# Designing a nanobody against a DUF1508 protein

Our target was a DUF1508 domain-containing protein from Alphaproteobacteria.

Target sequence: MKRETANRLCPRLGGMLEVIIERWTNPDGSTDYMWSVWQSGNRIQMSGTYPTSDAAEADAFEFCTETLNGTPDRVSRL

Starting nanobody, numbered sequentially like the target: QVQLVESGGGLVQAGGSLRLSCAASRRTSSRGSMAWFRQAPGKEREFVAKIYFAGGYTTYGDSVKGRFTISRDKGKNTVYLQMDSLKPEDTAVYYCAAPYMAIGGNNFDMEYYWGQGTQVTVSS

Backbone model:
Amino acid sequence: MKRETANRLCPRLGGMLEVIIERWTNPDGSTDYMWSVWQSGNRIQMSGTYPTSDAAEADAFEFCTETLNGTPDRVSRL
Amino acid sequence: QVQLVESGGGLVQAGGSLRLSCAASRRTSSRGSMAWFRQAPGKEREFVAKIYFAGGYTTYGDSVKGRFTISRDKGKNTVYLQMDSLKPEDTAVYYCAAPYMAIGGNNFDMEYYWGQGTQVTVSS
């Protein structure tokens, strides 16, 4: 099985990888956090919710590493 | 367009237990969250418990902490509320809710899908 070699090549072809961490206010006044992953201006994945921005960021990095075989080039908090 | 259906409510003696279920009519995000709220007659709706799907994080209202446990069936669209050591003060209609991002916003507008509620009555 040779998936490791192919996976390493795919992320380099996709352009800049960006993570955006967003803070959301729910109707009951509580706060949740979400991440989204963008590549070359296109959103390729949007998360569910997390109780803190650190939890959201950690899962976003895990998604990038495991699914996209890469690390974010930029992380923004909104 | 997700419909949430609560079940498992009923009449129970103080000190007893009940398990509520909240089933989603369609697949929700595997990374979403779901919460339980309750409302007793003449009172404001009160937060009970919330579970975050991606990390398994849970939070509880102070009045139920240590007595109620929220969980979900991994990979399914169902969330549970195990209610132990029930008190008459727990009598209420219990609602499940799932947040979603409202249409037309790239801002911070979250809305809830709400279930119709299930009655829990705890007799003394």
């Amino acid at each position: 099985m040779k998936r490791e070699t192919a996976n390493r090549l795919c992320p380099r072809l996709g352009g800049m990888l960006e993570v955006i961490i967003e803070r959301w206010t729910n109707p009951d006044g509580s706060t949740d956090y979400m991440w989204s992953v963008w590549q070359s201006g296109n959103r390729i994945q949007m998360s569910g919710t997390y109780p803190t921005s650190d939890a959201a960021e950690a899962d976003a990095f895990e998604f990038c590493t495991e699914t996209l075989n890469g690390t974010p080039d930029r992380v923004s908090r909104l | 367009q997700v419909q949430l259906v609560e079940s498992g409510g009923g009449l129970v003696q103080a000190g007893g237990s009940l398990r509520l279920s909240c089933a989603a009519s369609r697949r929700t995000s595997s990374r979403g969250s779901m919460a339980w709220f309750r409302q007793a007659p003449g009172k404001e709706r009160e937060f009970v418990a919330k579970i975050y799907f991606a990390g398994g994080y849970t939070t509880y209202g102070d009045s139920v902490k240590g007595r109620f446990t929220i969980s979900r069936d991994k990979g399914k669209n169902t969330v549970y509320l195990q209610m132990d050591s029930l008190k008459p003060e727990d009598t209420a209609v219990y609602y499940c809710a799932a947040p979603y991002m409202a249409i037309g916003g790239n801002n911070f507008d979250m809305e809830y899908y709400w279930g119709q509620g299930t009655q829990v009555t705890v007799s003394s």

Nothing here was measured at the bench; every structure and every effect on binding came from a model.

## 1. Ser29Thr and Tyr112Thr

We began with Ser29Thr in the nanobody's CDR1 and Tyr112Thr in CDR3, and predicted binding dropped. Neither this mutant nor the starting design could be placed reliably on the target, so there were no contacts to explain why. The starting design remained our reference, the best so far.

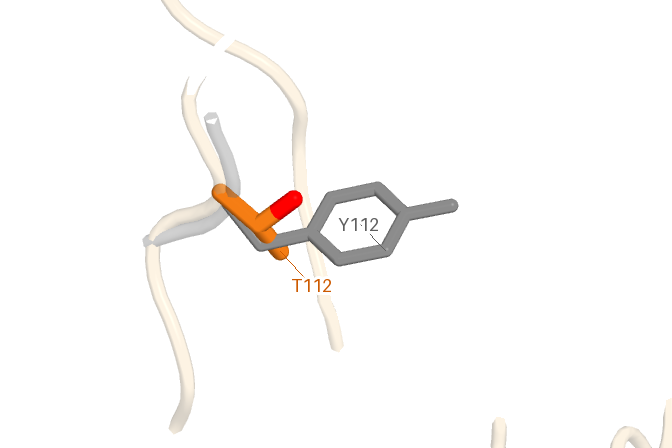
Tyr112Thr in an overlay, with the old side chain gray and the new one orange; target residues, blue in these close-ups, are too distant to appear. Only one of the repeated predictions is pictured each time, with dashes for its possible hydrogen bonds; only those that persist from model to model count as bonds in the text.

## 2. Gly55Lys

With Gly55Lys, in CDR2, one would expect tighter binding than with the reference. The model now settled on a pose, in which the new lysine formed a salt bridge with Glu62 on a target helix. Offering that acid a positive partner plausibly helped anchor the loop. This mutant became the reference.

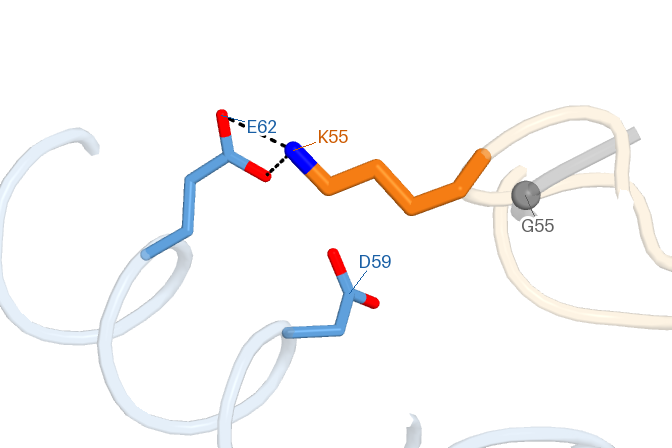
Gly55Lys with target Asp59 and Glu62.

## 3. Lys50Gln and Pro99Leu

With Lys50Gln in CDR2 and Pro99Leu in CDR3, predicted binding was sharply reduced. Lys50 had formed a salt bridge with target Asp32, while Pro99 had only grazed target Asn26 and Thr49. The mutant had no dependable pose. I suspected the lost charge, although replacing a rigid proline could also have unsettled CDR3.

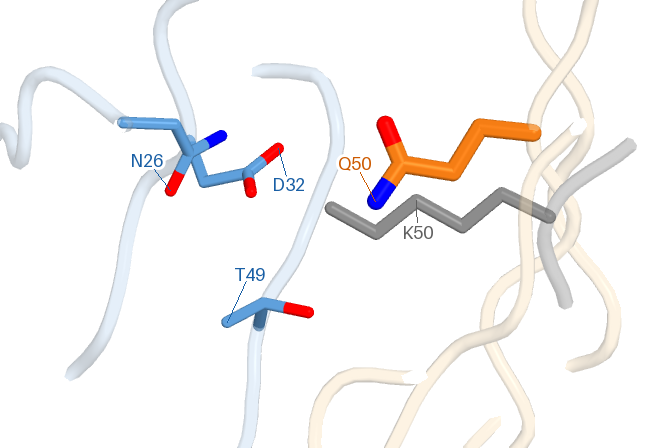
Lys50Gln with target Asn26, Asp32 and Thr49.

## 4. Ser33Ala and Met110Glu

Ser33Ala in CDR1, together with Met110Glu in CDR3, was likely a major setback. Ser33 had hydrogen-bonded to target Thr49. Met110 had rested against target Trp24, Thr25 and Asn26, pairing its backbone with that of Thr25. The pose was now uncertain. Alanine lacks the hydroxyl and glutamate puts charge beside an aromatic ring, so either could have been responsible.

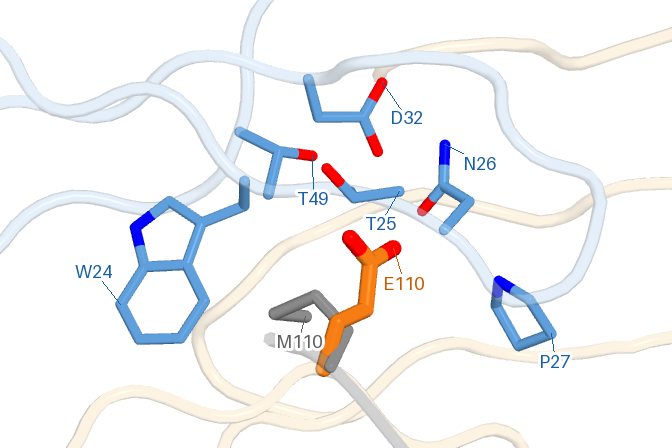
Met110Glu near target Trp24, Thr25, Asn26 and Pro27.

## 5. Tyr52His

For Tyr52His, in CDR2, the prediction was lower affinity. The tyrosine had done two jobs, hydrogen-bonding to target Asp32 and packing against Asp32, Thr49, Tyr50 and Pro51. With histidine, no convincing pose emerged. Its smaller ring probably could not cover that patch and still reach the aspartate.

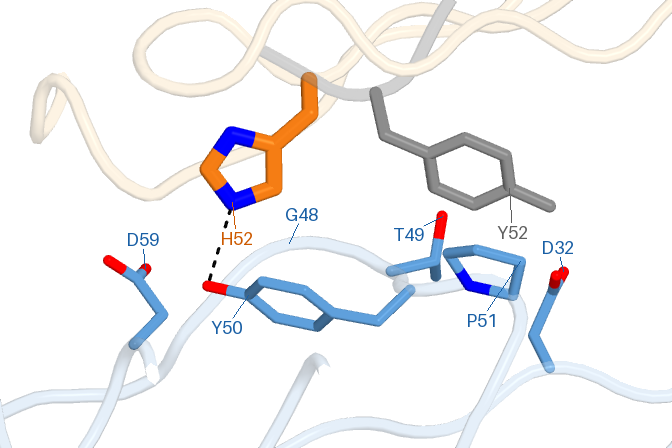
Tyr52His with target Asp32, Thr49, Tyr50 and Pro51.

## 6. Tyr57His and Tyr112Val

We tried Tyr57His in CDR2 with Tyr112Val, and binding fell steeply, according to the model. Tyr57 had leaned on target Pro51 and Ala55, and Tyr112 on target Pro27. The mutant could not be positioned with confidence. Aromatic rings sit well against prolines, and shrinking both side chains may have cost that packing, though we could not divide the blame.

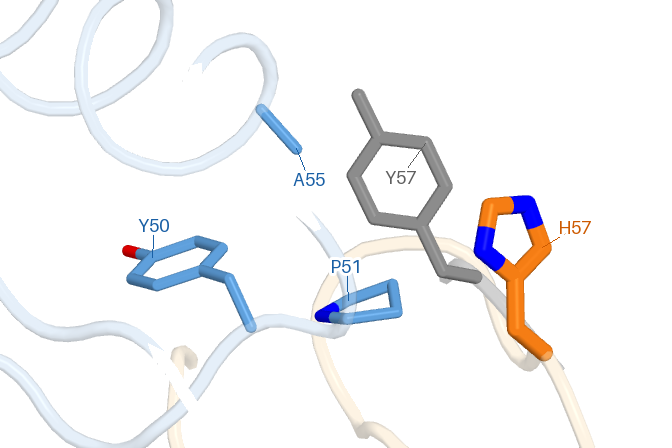
Tyr57His with target Tyr50, Pro51 and Ala55.

## 7. Gly32Leu and Tyr112Asp

One would expect the mutant carrying Gly32Leu in CDR1 and Tyr112Asp to bind far more weakly than the reference. Gly32 had just brushed target Gly48 and Thr49, and Tyr112 had covered target Pro27. No reliable pose survived. The new aspartate may have been repelled by nearby target Asp28, but we had no separate reading on the leucine.

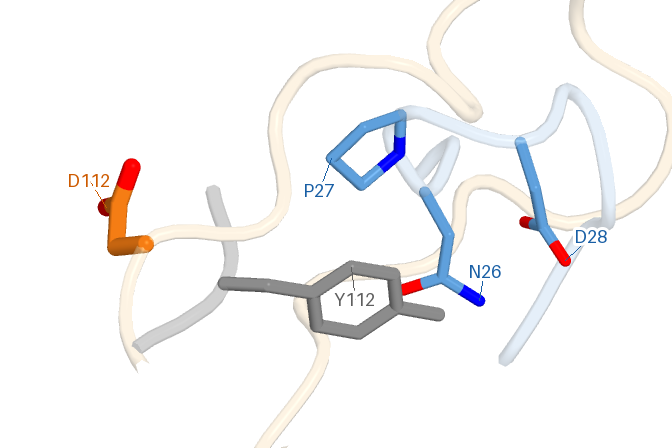
Tyr112Asp overlaid near target Asn26, Pro27 and Asp28.

## 8. Tyr52Leu

With Tyr52Leu applied, binding was presumably much reduced. The tyrosine's hydrogen bond to target Asp32 and its packing from Thr49 to Pro51 gave way to an unresolved pose. Leucine has neither a flat ring nor a hydroxyl, so hydrophobic bulk alone seemed insufficient here.

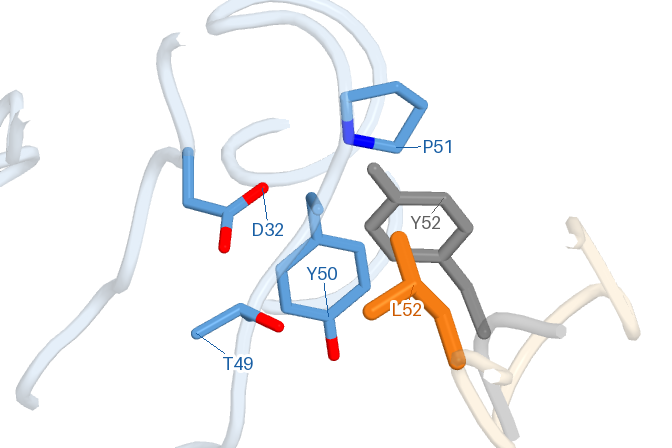
Tyr52Leu with target Asp32, Thr49, Tyr50 and Pro51.

## 9. Gly32Tyr and Phe108Asn

Gly32Tyr, paired with Phe108Asn in CDR3, was likely an improvement. Where glycine had hardly made contact, Tyr32 packed against target Met34 and Thr49 and hydrogen-bonded to Thr49 through its backbone. Phe108 had lain against target Glu22 and Trp24; Asn108 instead hydrogen-bonded to the backbone of target Arg23 and paired backbones with Thr25.

So one change apparently filled a gap, while the other satisfied polar groups along a target strand. Either might have driven the gain, which came even as Tyr52 lost its hydrogen bond to target Asp32. We carried both into the new reference.

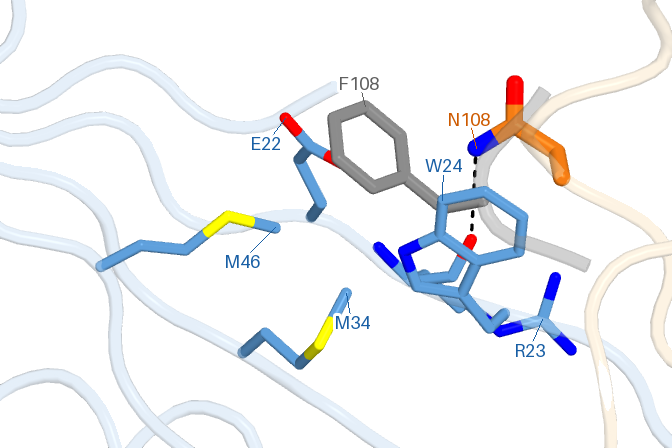
Phe108Asn near target Glu22, Arg23 and Trp24.

## 10. Arg31Lys

The prediction for Arg31Lys, in CDR1, was much higher affinity. Arginine had skimmed target Met46 and Gly48, and lysine skimmed only Gly48, which hardly explained the result.

Elsewhere, though, Tyr32 gained packing against target Gly48, the nanobody's Met101 reached target Met34, and Tyr52 recovered its hydrogen bond to target Asp32. Ala54, Lys55 and Met110 each lost some packing, against target Gly48, Tyr50 and Thr25 respectively. Perhaps the slimmer side chain let the loops seat better. This became the reference.

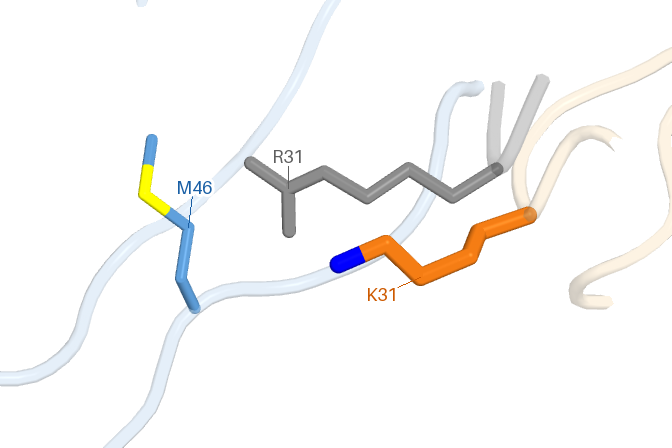
Arg31Lys with target Met46.

## 11. Lys50Ile

We tried Lys50Ile, and modelled binding dropped sharply. Isoleucine could not keep the salt bridge to target Asp32, and the mutant had no trustworthy pose. This time position 50 had changed alone. Like the earlier glutamine mutant, it suggested that the aspartate needed a positive partner.

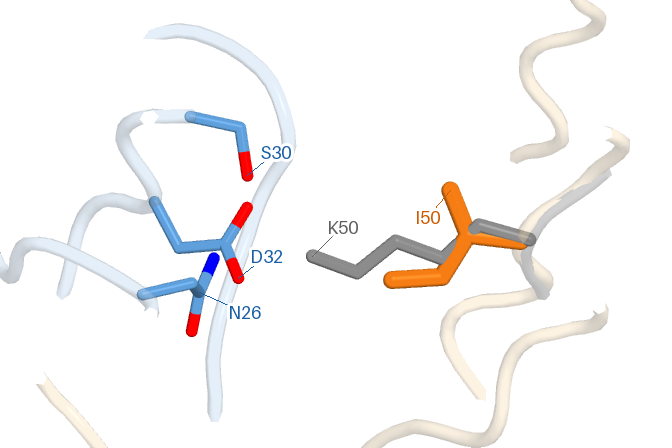
Lys50Ile overlaid near target Asn26, Ser30 and Asp32.

## 12. Pro99Gln and Tyr112Asn

One would expect far weaker binding from Pro99Gln with Tyr112Asn. Pro99 had made only glancing contact with target Asn26, but Tyr112 had spread across target Asn26, Pro27 and Asp28, hydrogen-bonding to the last. The model could not place the mutant securely. Asparagine was probably too short to span that loop, although losing the proline may also have mattered.

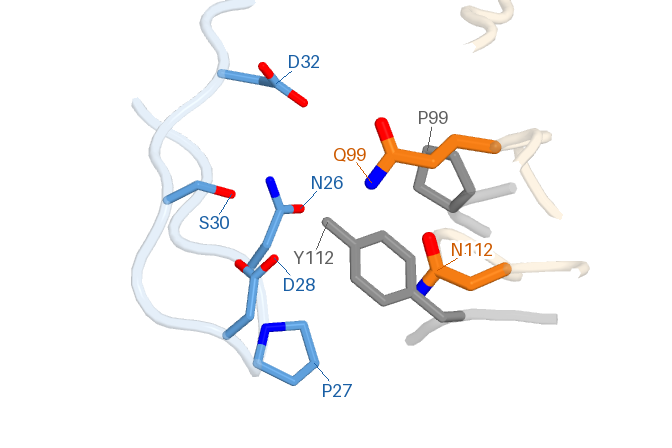
Tyr112Asn and Pro99Gln near target Asn26, Pro27 and Asp28.

## 13. Tyr32Glu and Met101Pro

With Tyr32Glu and the CDR3 change Met101Pro applied, binding was presumably reduced. Glu32 kept the tyrosine's packing against target Gly48 but lost Met34 and Thr49, including the backbone hydrogen bond. Pro101 still met target Trp24 but no longer reached Met34. Elsewhere, Met110 regained target Thr25 and Tyr112 lost its packing against target Asp28. Both changes withdrew from the target's hydrophobic Met34, a plausible shared cause.

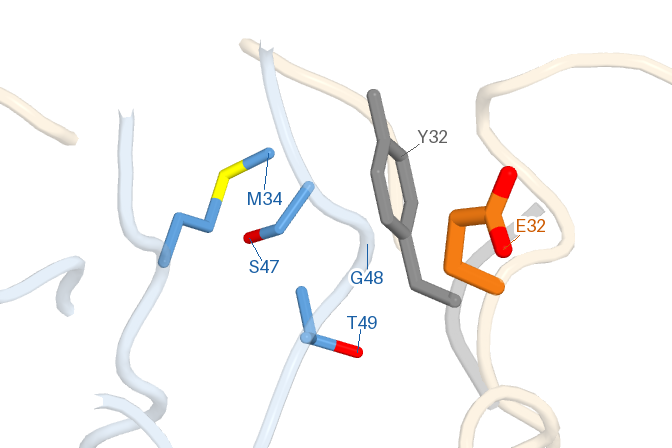
Tyr32Glu with target Met34, Ser47, Gly48 and Thr49.

## 14. Asn108Gln and Glu111Met

Asn108Gln and Glu111Met, both in CDR3, were likely a large setback. In the reference, Asn108 hydrogen-bonded to target Glu22 and the backbones of Arg23 and Thr25, and packed against Trp24. Glu111 was only loosely in touch with target Pro27. The mutant's placement was uncertain. Glutamine's extra carbon may have misaligned those hydrogen bonds, though the methionine could not be ruled out.

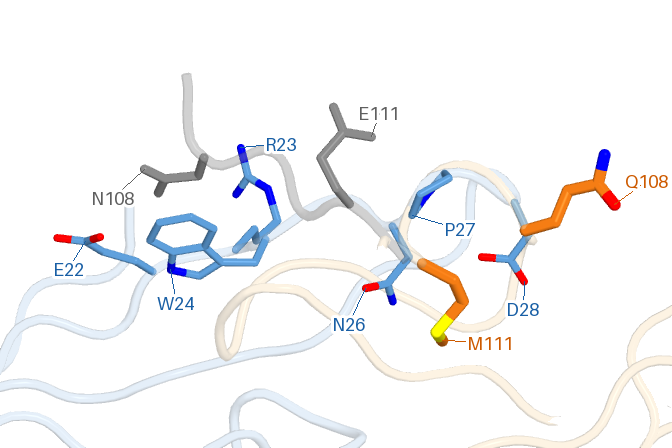
Asn108Gln and Glu111Met overlaid near target Glu22, Arg23, Trp24 and Pro27.

## 15. Tyr32Lys

For Tyr32Lys, the prediction was much lower affinity. Lysine still packed against target Thr49, but lost Met34, Gly48 and the backbone hydrogen bond; Met110's renewed packing against target Thr25 did not compensate. Mutants with either charge at this position had now fared poorly, suggesting that the patch suited a broad, uncharged ring.

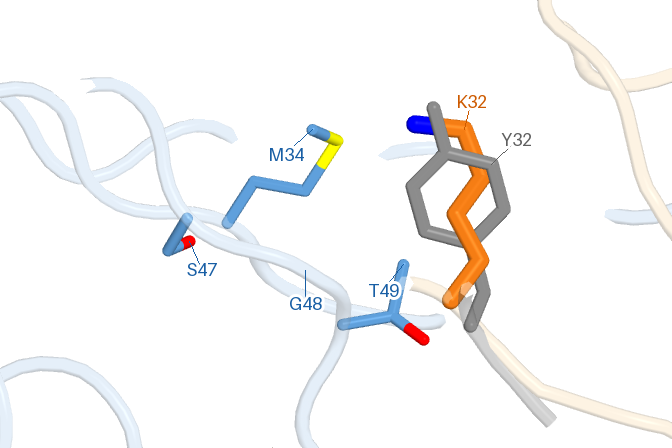
Tyr32Lys with target Met34, Ser47, Gly48 and Thr49.

## 16. Ser33Met

We tried Ser33Met, and binding dropped in the model. Serine by now only grazed target Thr49. Methionine came near target Asn26 and Asp32 as well, but packed properly against none of them. A long, greasy side chain may have suited these polar surroundings poorly, though the contacts offered little explanation.

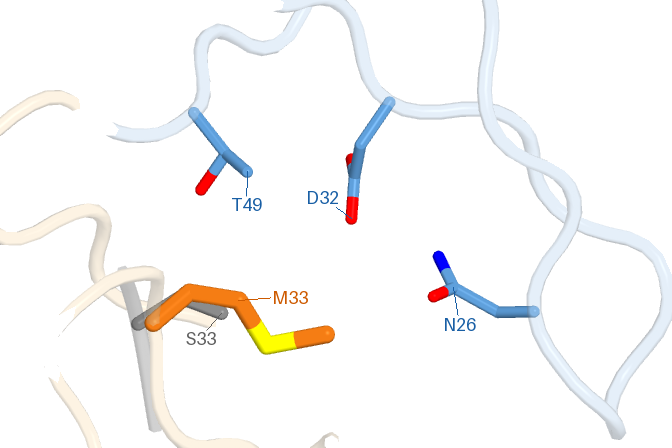
Ser33Met with target Asn26, Asp32 and Thr49.

## 17. Tyr52Gln

One would expect the Tyr52Gln mutant to bind much more weakly than the reference. Tyrosine had bonded to target Asp32 while covering Thr49, Tyr50 and Pro51; glutamine yielded no clear pose. Alongside histidine and leucine, it suggested that this site needed a large ring and a polar tip together.

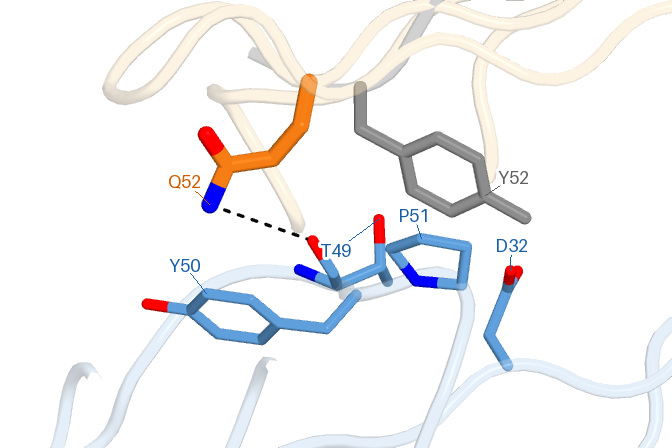
Tyr52Gln with target Asp32, Thr49, Tyr50 and Pro51.

## 18. Ser33Trp and Asp109Leu

With Ser33Trp and the CDR3 change Asp109Leu applied, predicted binding was greatly reduced. Trp33 traded serine's slight contact with target Thr49 for a hydrogen bond to target Asp32. Leu109 packed against target Thr25, where aspartate had merely brushed Trp24 and Thr25, and Ala54 regained target Gly48.

But Tyr32 lost its packing against target Gly48, and both framework Phe37 and Tyr112 lost theirs against target Asp28. The added bulk, from either change, may have shifted the nanobody at the expense of established contacts.

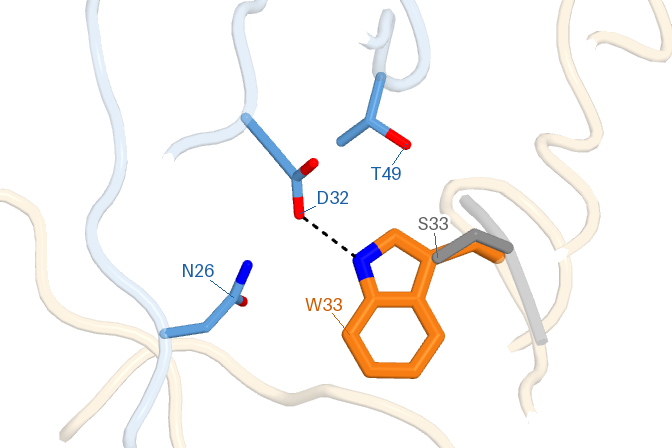
Ser33Trp with target Asn26, Asp32 and Thr49.

## What this target wanted

The best design was mutant 10, carrying Arg31Lys, Gly32Tyr, Gly55Lys and Phe108Asn. It was predicted to bind far better than the start, with moderate confidence in its interface.

Final sequence: QVQLVESGGGLVQAGGSLRLSCAASRRTSSKYSMAWFRQAPGKEREFVAKIYFAKGYTTYGDSVKGRFTISRDKGKNTVYLQMDSLKPEDTAVYYCAAPYMAIGGNNNDMEYYWGQGTQVTVSS

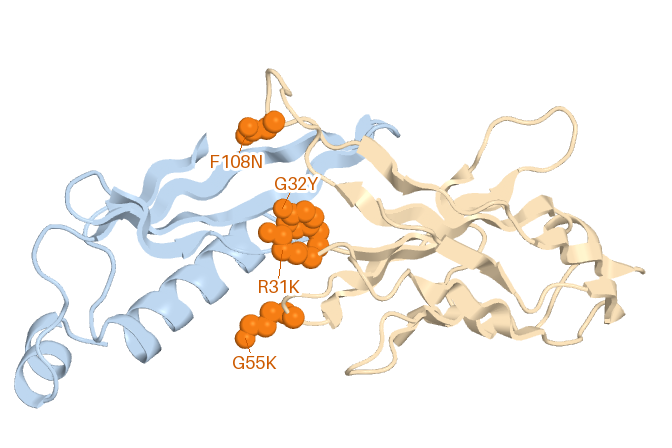
The final complex, with the target pale blue, the nanobody pale orange and the changed side chains as orange spheres.

So what did the predictions favor? First, positive charges facing the target's acids: Lys50 for Asp32, and Lys55 for Asp59 and Glu62.

Second, tyrosines on the target's loop surfaces. The evidence was clearest for Tyr52, against target Asp32 and Thr49 to Pro51, and for Tyr32, against target Met34, Gly48 and Thr49. Tyr57 and Tyr112 covered target Pro51 and Pro27 respectively, but were only changed in pairs.

Third, a CDR3 fitted along the target strand from Glu22 to Thr25, with a short polar Asn108, backbone pairing from Asn108 and Met110, and hydrophobic Met101 and Met110 against Trp24. These, too, were never tested singly. At the edge of the interface, the model preferred lysine to arginine at nanobody position 31.

The predictions argued against removing the charge at nanobody position 50, replacing the interface tyrosines with smaller or charged residues, and adding bulk at 33, even when that brought a new contact.